The target is the retrovirus-related Pol polyprotein from transposon 17.6 of Elysia marginata, possibly a single domain of it.

Target sequence: MEKIVELTRPTTKKQVRSLMGLFSYYRSFVPDFAALSCPLTDLLRKGSPDRIVWSDECERSFSRIKTLLASDPILIIPDLHAEFILRTDASDYGLGAVLLQERHGFLMPCRYASRKLSPREVRYSAIERECLATVFAVTHFYRFLAFKPFHLETDHKPLLFLKSGKAKNSRLMRWALALQEFAFSISALPGEQNVHADALSRLC

Starting binder: MKEVQYLIFEFPHALFRFKRKPSKSIKEMKKIIKKLRELAKKTSDKEERENLEFLAPLFSFILKNLEKRRKKRRR

Backbone model:
């Protein structure tokens, strides 16, 4: 009990970014994630000081985050006969994906995946990195996603870009072909619900 | 800096593996925490060191609470 409250608060923008980068993986367990996170993500706005100004709202948000981080992070066992939902995100530094299924009216995570961007990939545009995140995710979760339709939740703009046929380099063409192997429906996540990508875009 | 971002991504994946492979999950999380502490000792950049010194206790906090809750459930 006392150990939970002893965790030191962040004092710099970099520390806040690290905390929120980690906490974004708990999004599926937090009904009001954006509202809870807002006092801390606001500290990351361009032009804000590197040594953060810690308000009462920040303290309340951090206290709730500490409690949630101390909770049991339960991943459900995948049901191979039920629909999978795939969420993807990309940052300036890495790719992330979470495989989800509905249980008892709530989306619950089955698996997470991530990897660092290569030096070449760091130079890709934001749209290209989002496309790459989807390709990474379907490749990584191939055994779950290759044989049945699934639902993809992501920013539609990167995938519309690939589908438009305006991919003019071999890299984008290969990605489009790789995705054609899979059957999926798409819905957009509002930027606020895709907190990882939204928070990282604000940090740039 | 990029190695730190990778560890931030890697840690939750190790953690969320816990239900299927608890011993492997704990071992991997401990390795990540050790890497953070080693990087903190090696880095000369003050800002990066402060971030690593923030992250290592944060990851340790999560692991200790997981282990504590595991013991409670086994009773």
């Amino acid at each position: 009990m006392e150990k939970i409250v002893e965790l030191t608060r962040p004092t710099t923008k970099k520390q806040v970014r690290s905390l929120m980068g980690l906490f974004s993986y708990y999004r599926s367990f937090v009904p009001d994630f954006a509202a809870l996170s807002c006092p801390l993500t606001d500290l990351l706005r361009k032009g804000s000081p590197d040594r953060i100004v810690w308000s009462d709202e920040c303290e309340r948000s951090f206290s709730r985050i500490k409690t949630l981080l101390a909770s049991d992070p339960i991943l459900i066992i995948p049901d191979l006969h039920a629909e999978f939902i795939l969420r993807t995100d990309a940052s300036d530094y890495g790719l992330g994906a979470v495989l989800l299924q509905e249980r008892h009216g709530f989306l619950m995570p089955c698996r997470y995946a991530s990897r660092k961007l290569s030096p070449r990939e760091v130079r890709y545009s934001a749209i290209e990195r989002e496309c790459l995140a989807t390709v990474f995710a379907v490749t990584h979760f191939y055994r779950f996603l290759a044989f049945k339709p699934f639902h993809l939740e992501t920013d539609h703009k990167p995938l519309l870009f690939l589908k438009s046929g305006k991919a003019k380099n071999s890299r984008l063409m290969r990605w489009a072909l790789a995705l054609q192997e899979f059957a999926f429906s798409i819905s957009a996540l509002p930027g606020e619900q895709n907190v990882h990508a939204d928070a990282l875009s604000r940090l740039c | 800096m990029k190695e730190v971002q990778y560890l931030i991504f890697e840690f939750p994946h190790a953690l969320f593996r816990f239900k299927r492979k608890p011993s492997k999950s704990i071992k991997e999380m401990k390795k990540i925490i050790k890497k953070l502490r080693e990087l903190a000792k090696k880095t000369s950049d003050k800002e990066e060191r402060e971030n690593l010194e923030f992250l290592a206790p944060l990851f340790s906090f999560i692991l200790k609470n997981l282990e504590k809750r595991r013991k409670k459930r086994r009773r």

All structures and changes in binding described here are computed, not measured.

Is there any predicted binding benefit from F9H/F54W?

Result: None. It is a large liability. In the starting binder, F9 in helix 1 rests against target Y25 and G94, and F54 in helix 3 against target P10, Q15 and L19. One edit adds polarity and the other bulk, but the variant cannot be placed reliably, so the cause is unclear.

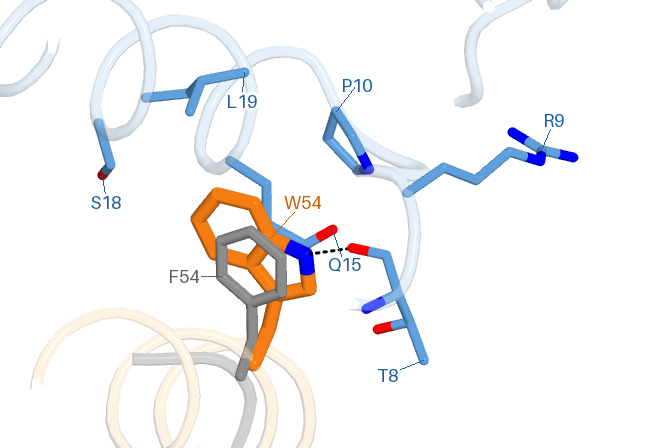
F54W near target P10, Q15 and L19, with the old side chain gray, the new one orange and target residues blue. Here and below, any dashes link polar atoms that lie close in one sampled model; the text goes by what most predictions agree on, which may be fewer bonds.

If P12V/F54W were made, would you expect a stronger or weaker binder?

Result: Much weaker, by prediction. Binder P12, in helix 1, nestles against target L22 and Y25, where a branched valine might fit poorly. No dependable pose emerges, and F54W could also be responsible.

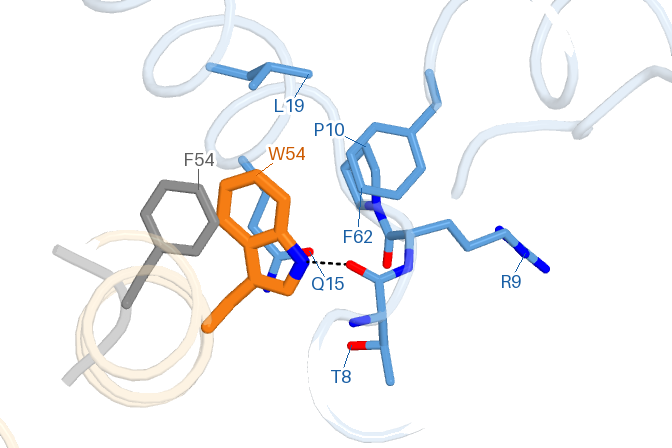
F54W beside target R9, P10, Q15 and L19.

Might the I8F/F61Y variant be expected to bind the target more poorly?

Result: Yes, far poorer binding is expected. Binder I8, in helix 1, meets target S18 and L22, while F61, in helix 3, lies against target L7, K66 and A70. Burying a tyrosine hydroxyl there could be costly, but with no trustworthy placement the edits cannot be separated.

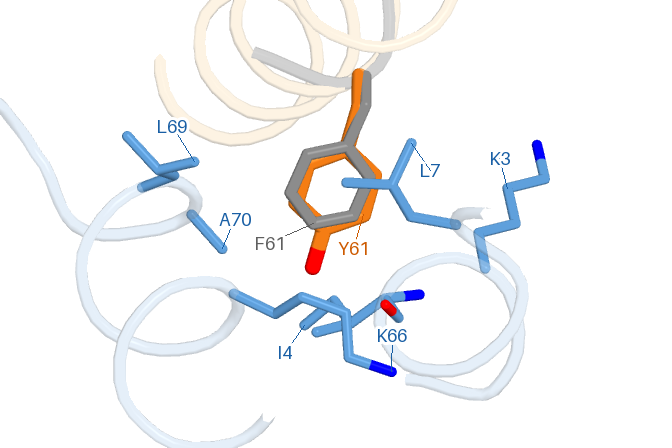
F61Y overlaid on the earlier pose, near target L7, K66 and A70.

In what direction, if any, would E3K/F9M move predicted binding?

Result: Downward. Binder position 3, in helix 1, makes no lasting contact with either charge. Binder M9 touches target Y93 in place of Y25 and G94, the binder shifts, and its I8 loses target L22. A flexible methionine may anchor this helix less well than a flat ring.

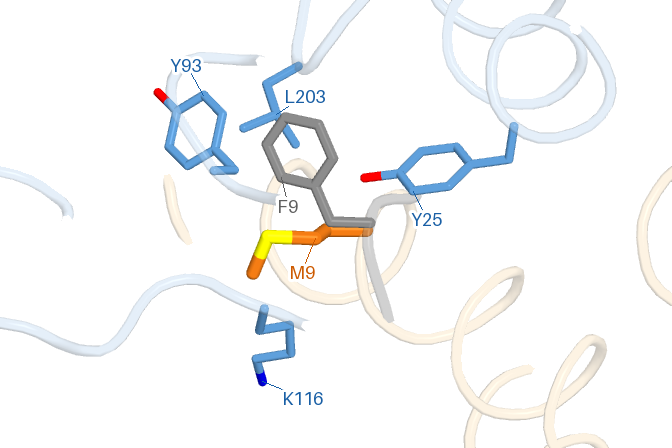
F9M near target Y25 and Y93, with the old binder overlaid on the new pose.

Can you assess whether R69T/R73N damages predicted binding?

Result: It does; binding suffers badly in the model. Both arginines sit late in binder helix 3, where R69 lies against target S71 and D72, and R73 forms a salt bridge with D72. The variant's position is uncertain, but short, neutral side chains plausibly forfeit the attraction to that acid.

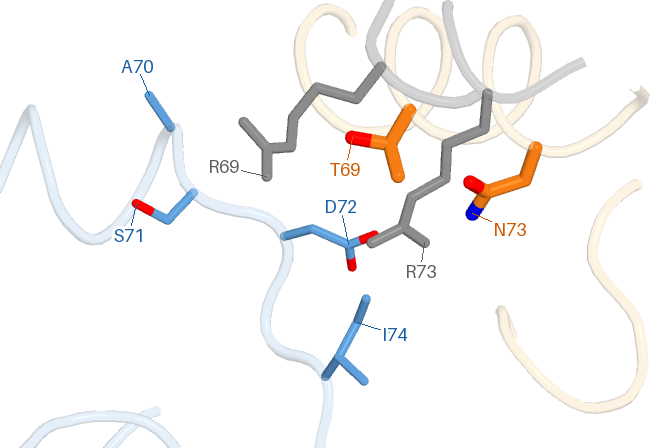
R69T/R73N near target S71 and D72.

So if I introduce R17E/E50F, does predicted binding go down?

Result: Yes, it drops sharply. Binder R17, in helix 1, has no regular target partner. Binder E50, in helix 3, makes a backbone hydrogen bond with target Q15 and a salt bridge with target R51. Phenylalanine cannot keep that bridge, a possible explanation, though no reliable pose confirms it.

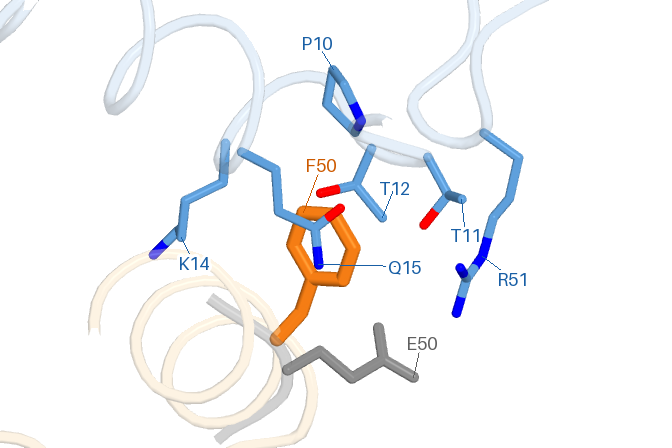
E50F overlaid on the earlier pose, near target Q15 and R51.

Would you expect any binding benefit from F54W/P57Q?

Result: Yes, a predicted benefit, and this becomes the working design. Binder W54 keeps the contacts of F54, extends to target L7 and R9, and hydrogen-bonds to the backbone of target T8. Nearby in helix 3, P57 only grazed target L7, whereas Q57 lies along target E6 and L7 and hydrogen-bonds to T8, backbone included. Binder N51 gains hydrogen bonds to target T12 and Q15, although some contacts elsewhere lapse.

Both new side chains offer hydrogen-bond donors to a target loop, and removing proline may steady the helix. The earlier F54W losses may therefore reflect F9H and P12V, or W54 may need Q57.

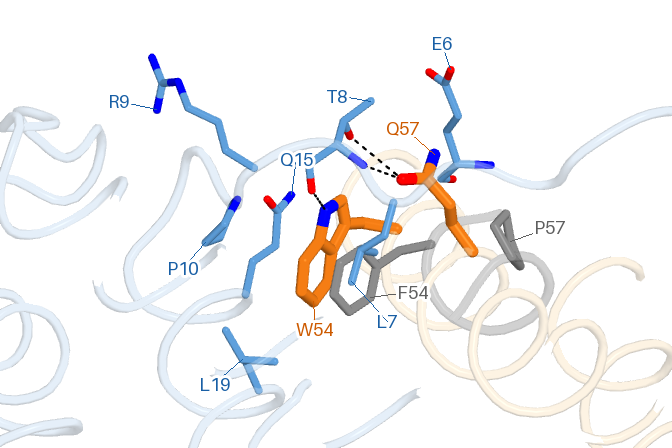
F54W/P57Q against target E6, L7, T8, R9 and P10.

If W54M/F61Y were made, would you call the predicted binder stronger or weaker?

Result: Far weaker than the working design, with no credible pose. Methionine lacks both the broad ring of binder W54 and its donor for the target T8 backbone. F61Y again adds a hydroxyl near target L7 and A70, so either edit could be responsible.

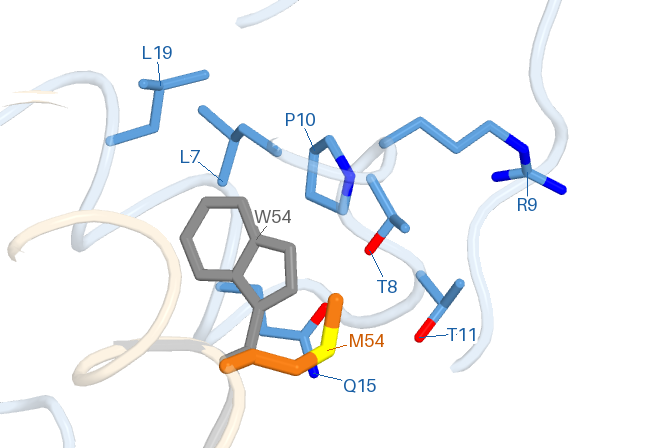
W54M overlaid on the earlier pose, near target T8, P10 and L19.

Might I8A/F16H be expected to bind more poorly?

Result: Yes, poorer binding is predicted. Binder I8 now touches target L203, and alanine keeps that contact. Binder F16, in helix 1, sits among target Y25, Y26, P73 and Y112, but H16 reaches only target L75, and binder H13 loses target S114. This aromatic pocket probably prefers a nonpolar ring.

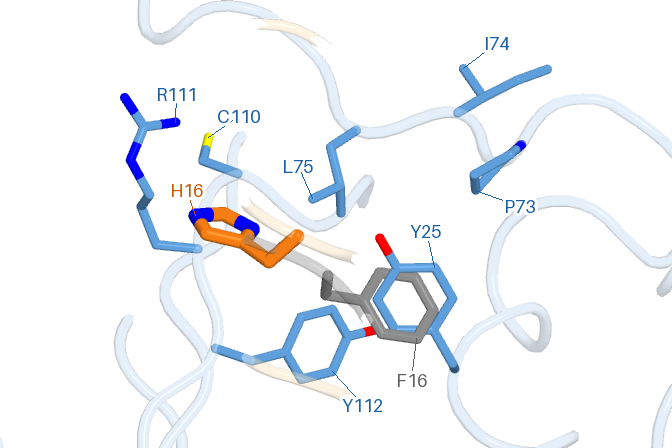
F16H near target Y25, P73, L75 and Y112.

Which way, if any, would F9W/F16K move predicted binding?

Result: Steeply downward. Binder F9 lies on target G94 and L95, whereas W9 finds no lasting contact, and binder K16 merely brushes target Y25. The binder shifts, and the start of helix 1 loses target Y93 and K116. Excess bulk at 9 and charge at 16 may both contribute.

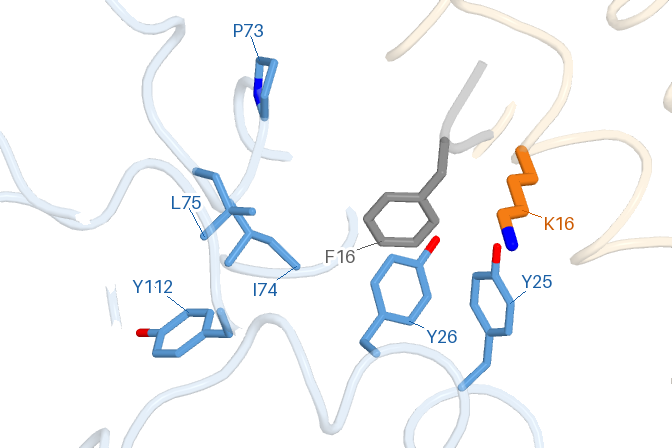
F16K near target Y25, Y26, P73 and Y112.

Can you judge whether Q57V/R69Y damages modelled binding?

Result: It does; predicted binding suffers. Binder V57 retains target L7 but loses E6 and the hydrogen bonds to T8. Binder Y69 touches target D72 and I74 without arginine's salt bridge to D72. The pose moves, and helix 1 releases target Y93 and K116. Nonpolar contact seems a poor substitute for these polar pairings.

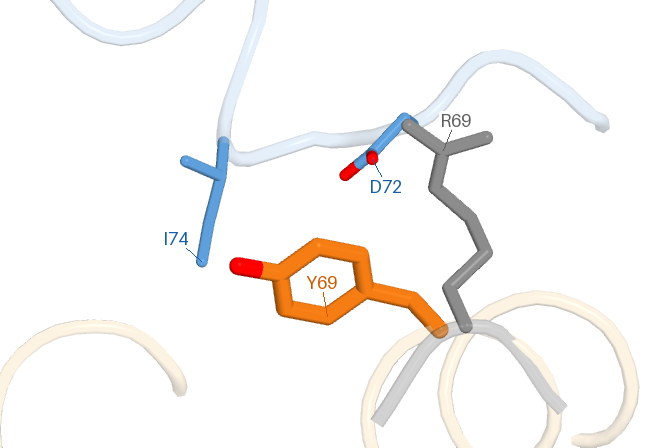
R69Y near target D72 and I74, with the old binder overlaid on the new pose.

If I introduce Q5F/F61L, is binding expected to go down?

Result: Yes, the prediction drops heavily. Binder Q5, early in helix 1, hydrogen-bonds to target Y93, which a phenylalanine side chain cannot do. Leucine at binder position 61 offers less surface to target L7, K66 and A70. Either might matter, but the variant has no dependable placement.

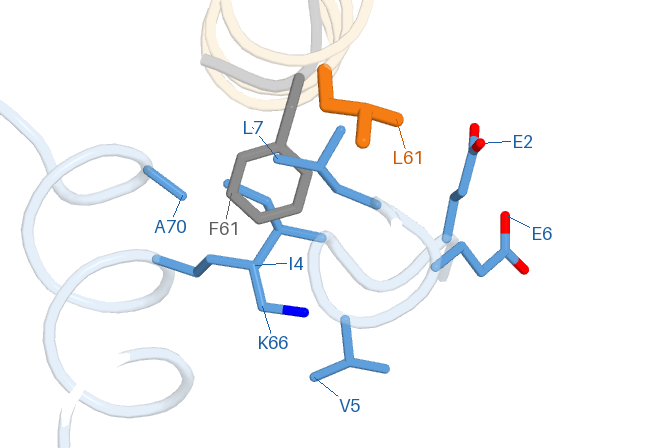
F61L near target L7, K66 and A70.

Does L58M/L66F bring any predicted binding benefit?

Result: None. It is a major liability. In binder helix 3, M58 keeps leucine's contacts with target L7, L19 and L22 and adds S18. Binder F66 rests on target P73, which L66 only skimmed along with D72. Binder Q5 loses target Y93, but the contacts do not explain so large a decline.

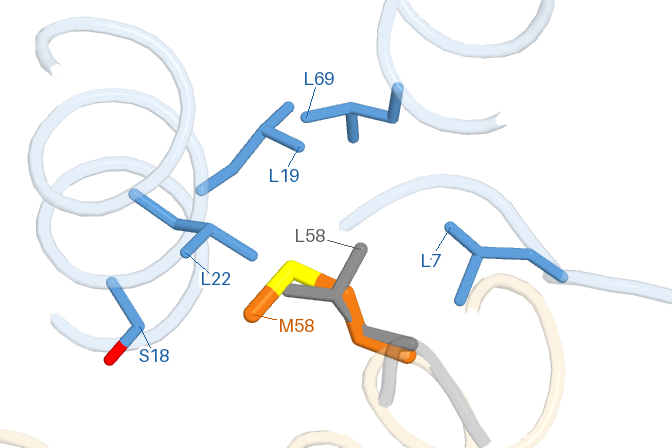
L58M among target L7, S18, L19 and L22.

With F16M/F61Y, would you expect a stronger or weaker binder?

Result: Considerably weaker in the model. Binder M16 leaves the aromatic pocket, scarcely reaching target Y25, and helix 1 loses contacts with target Y93, L95 and A113. Binder Y61 keeps its neighbours and adds a hydrogen bond to the target K66 backbone. That points toward F16M, although every design containing F61Y has fared very poorly.

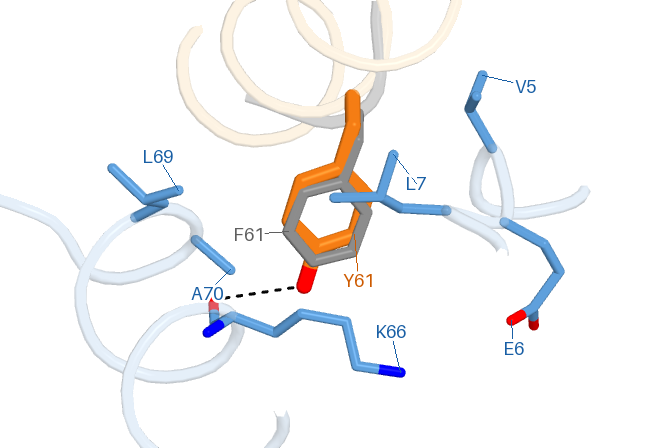
F61Y beside target L7, K66 and A70.

Might the I8F/K71R variant be predicted to bind more poorly?

Result: No; it should bind better, and it becomes the working design. Where binder I8 touched only target L203, F8 spans target S18, G21, L22, L200 and L203. Binder H13 loses a hydrogen bond to the target A113 backbone, and position 71 in helix 3 has no lasting contact either way.

The ring probably supplies the gain by filling a largely nonpolar hollow, though it is never tested alone. Its earlier loss came alongside F61Y and without W54 and Q57.

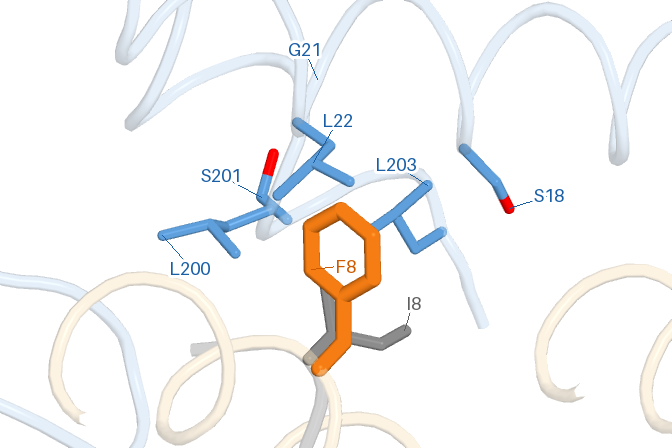
I8F among target S18, G21, L22, L200 and L203.

In what direction, if any, would K64Q/N65H move modelled binding?

Result: No direction; the prediction stays about level, and the edits are not kept. In binder helix 3, Q64 retains target I4 and adds V5, hydrogen-bonding to its backbone. Binder H65 retains target A70 and adds I4. Extra contacts here apparently count for little.

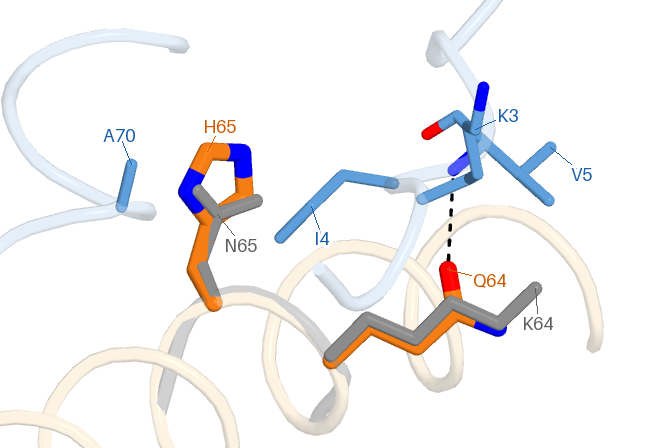
K64Q/N65H near target I4, V5 and A70.

Can you assess whether Q5E/K19Q damages predicted binding?

Result: It doesn't; modelled binding is about the same, and the working design stands. Binder E5 keeps target Y93 and C204 but brings negative charge near target D92. In helix 1, binder Q19 hydrogen-bonds to the backbone of target L75, which K19 only grazed. Binder V4 loses target C204, and binder H13 its hydrogen bond to target S114. Gains and losses may cancel.

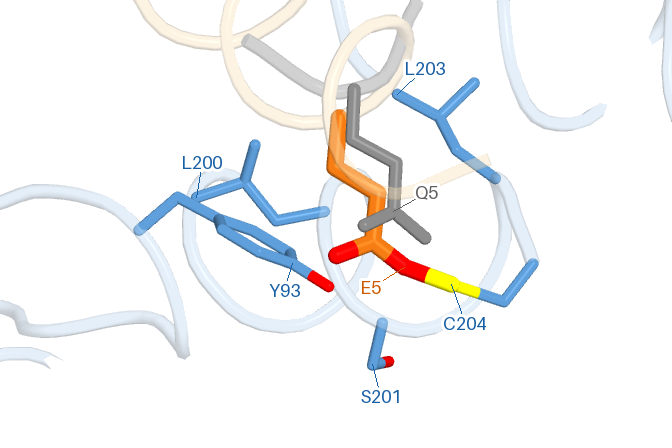
Q5E near target Y93 and C204.

So if I introduce Q5E/K72E, does predicted binding go down?

Result: No, it holds roughly steady, and neither edit is kept. Binder E5 again approaches target D92, keeping Y93 but losing C204, while position 72 in helix 3 stays out of regular contact. Binder H13 gains target Y112 and A113, binder F16 gains target L75, and binder F8 loses target L200. The like charge at position 5 appears tolerable.

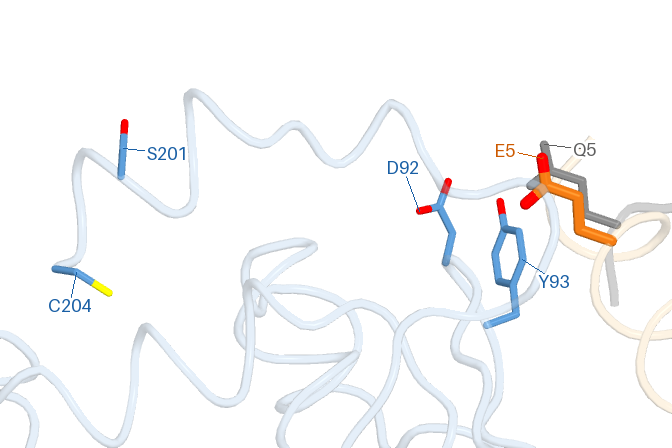
Q5E near target D92, Y93 and C204.

The best design overall carries I8F/F54W/P57Q/K71R and is predicted to bind far better than the starting binder.

Final binder: MKEVQYLFFEFPHALFRFKRKPSKSIKEMKKIIKKLRELAKKTSDKEERENLEWLAQLFSFILKNLEKRRRKRRR

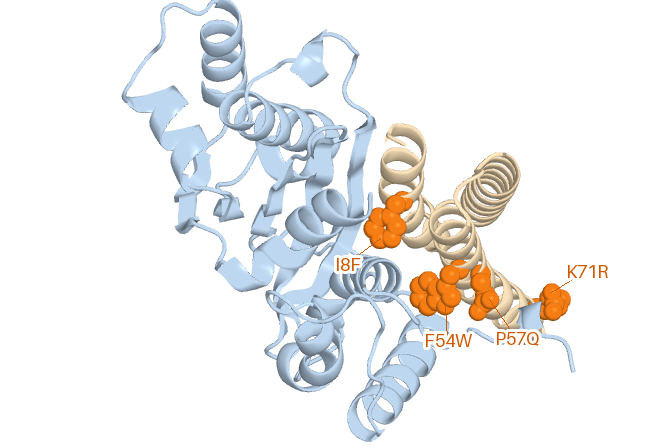
The final complex, with the target pale blue, the binder pale orange and side chains that differ from the start as orange spheres.

The predictions favor a nonpolar core on two binder helices, flanked by polar pairings, though paired edits leave individual contributions uncertain. In helix 1, they favor phenylalanine at 8 between target L22 and L203, at 9 against target G94 and L95, and at 16 among target Y25, Y26, P73 and Y112, with compact P12 beside target L22 and Y25.

In helix 3, they favor L58 and F61 over the patch around target L7, hydrogen-bonding W54 and Q57 at target T8, and positive R69 and R73 beside target D72. Binder positions 5, 19, 64, 65 and 72 tolerate the polar replacements tried.

The predictions argue against replacing F9, F16 or F61, even with other rings, and against giving up the T8 hydrogen bonds or the D72 salt bridges. They also caution against P12V, R17E/E50F and L58M/L66F, the last a reminder that more contact need not mean stronger predicted binding.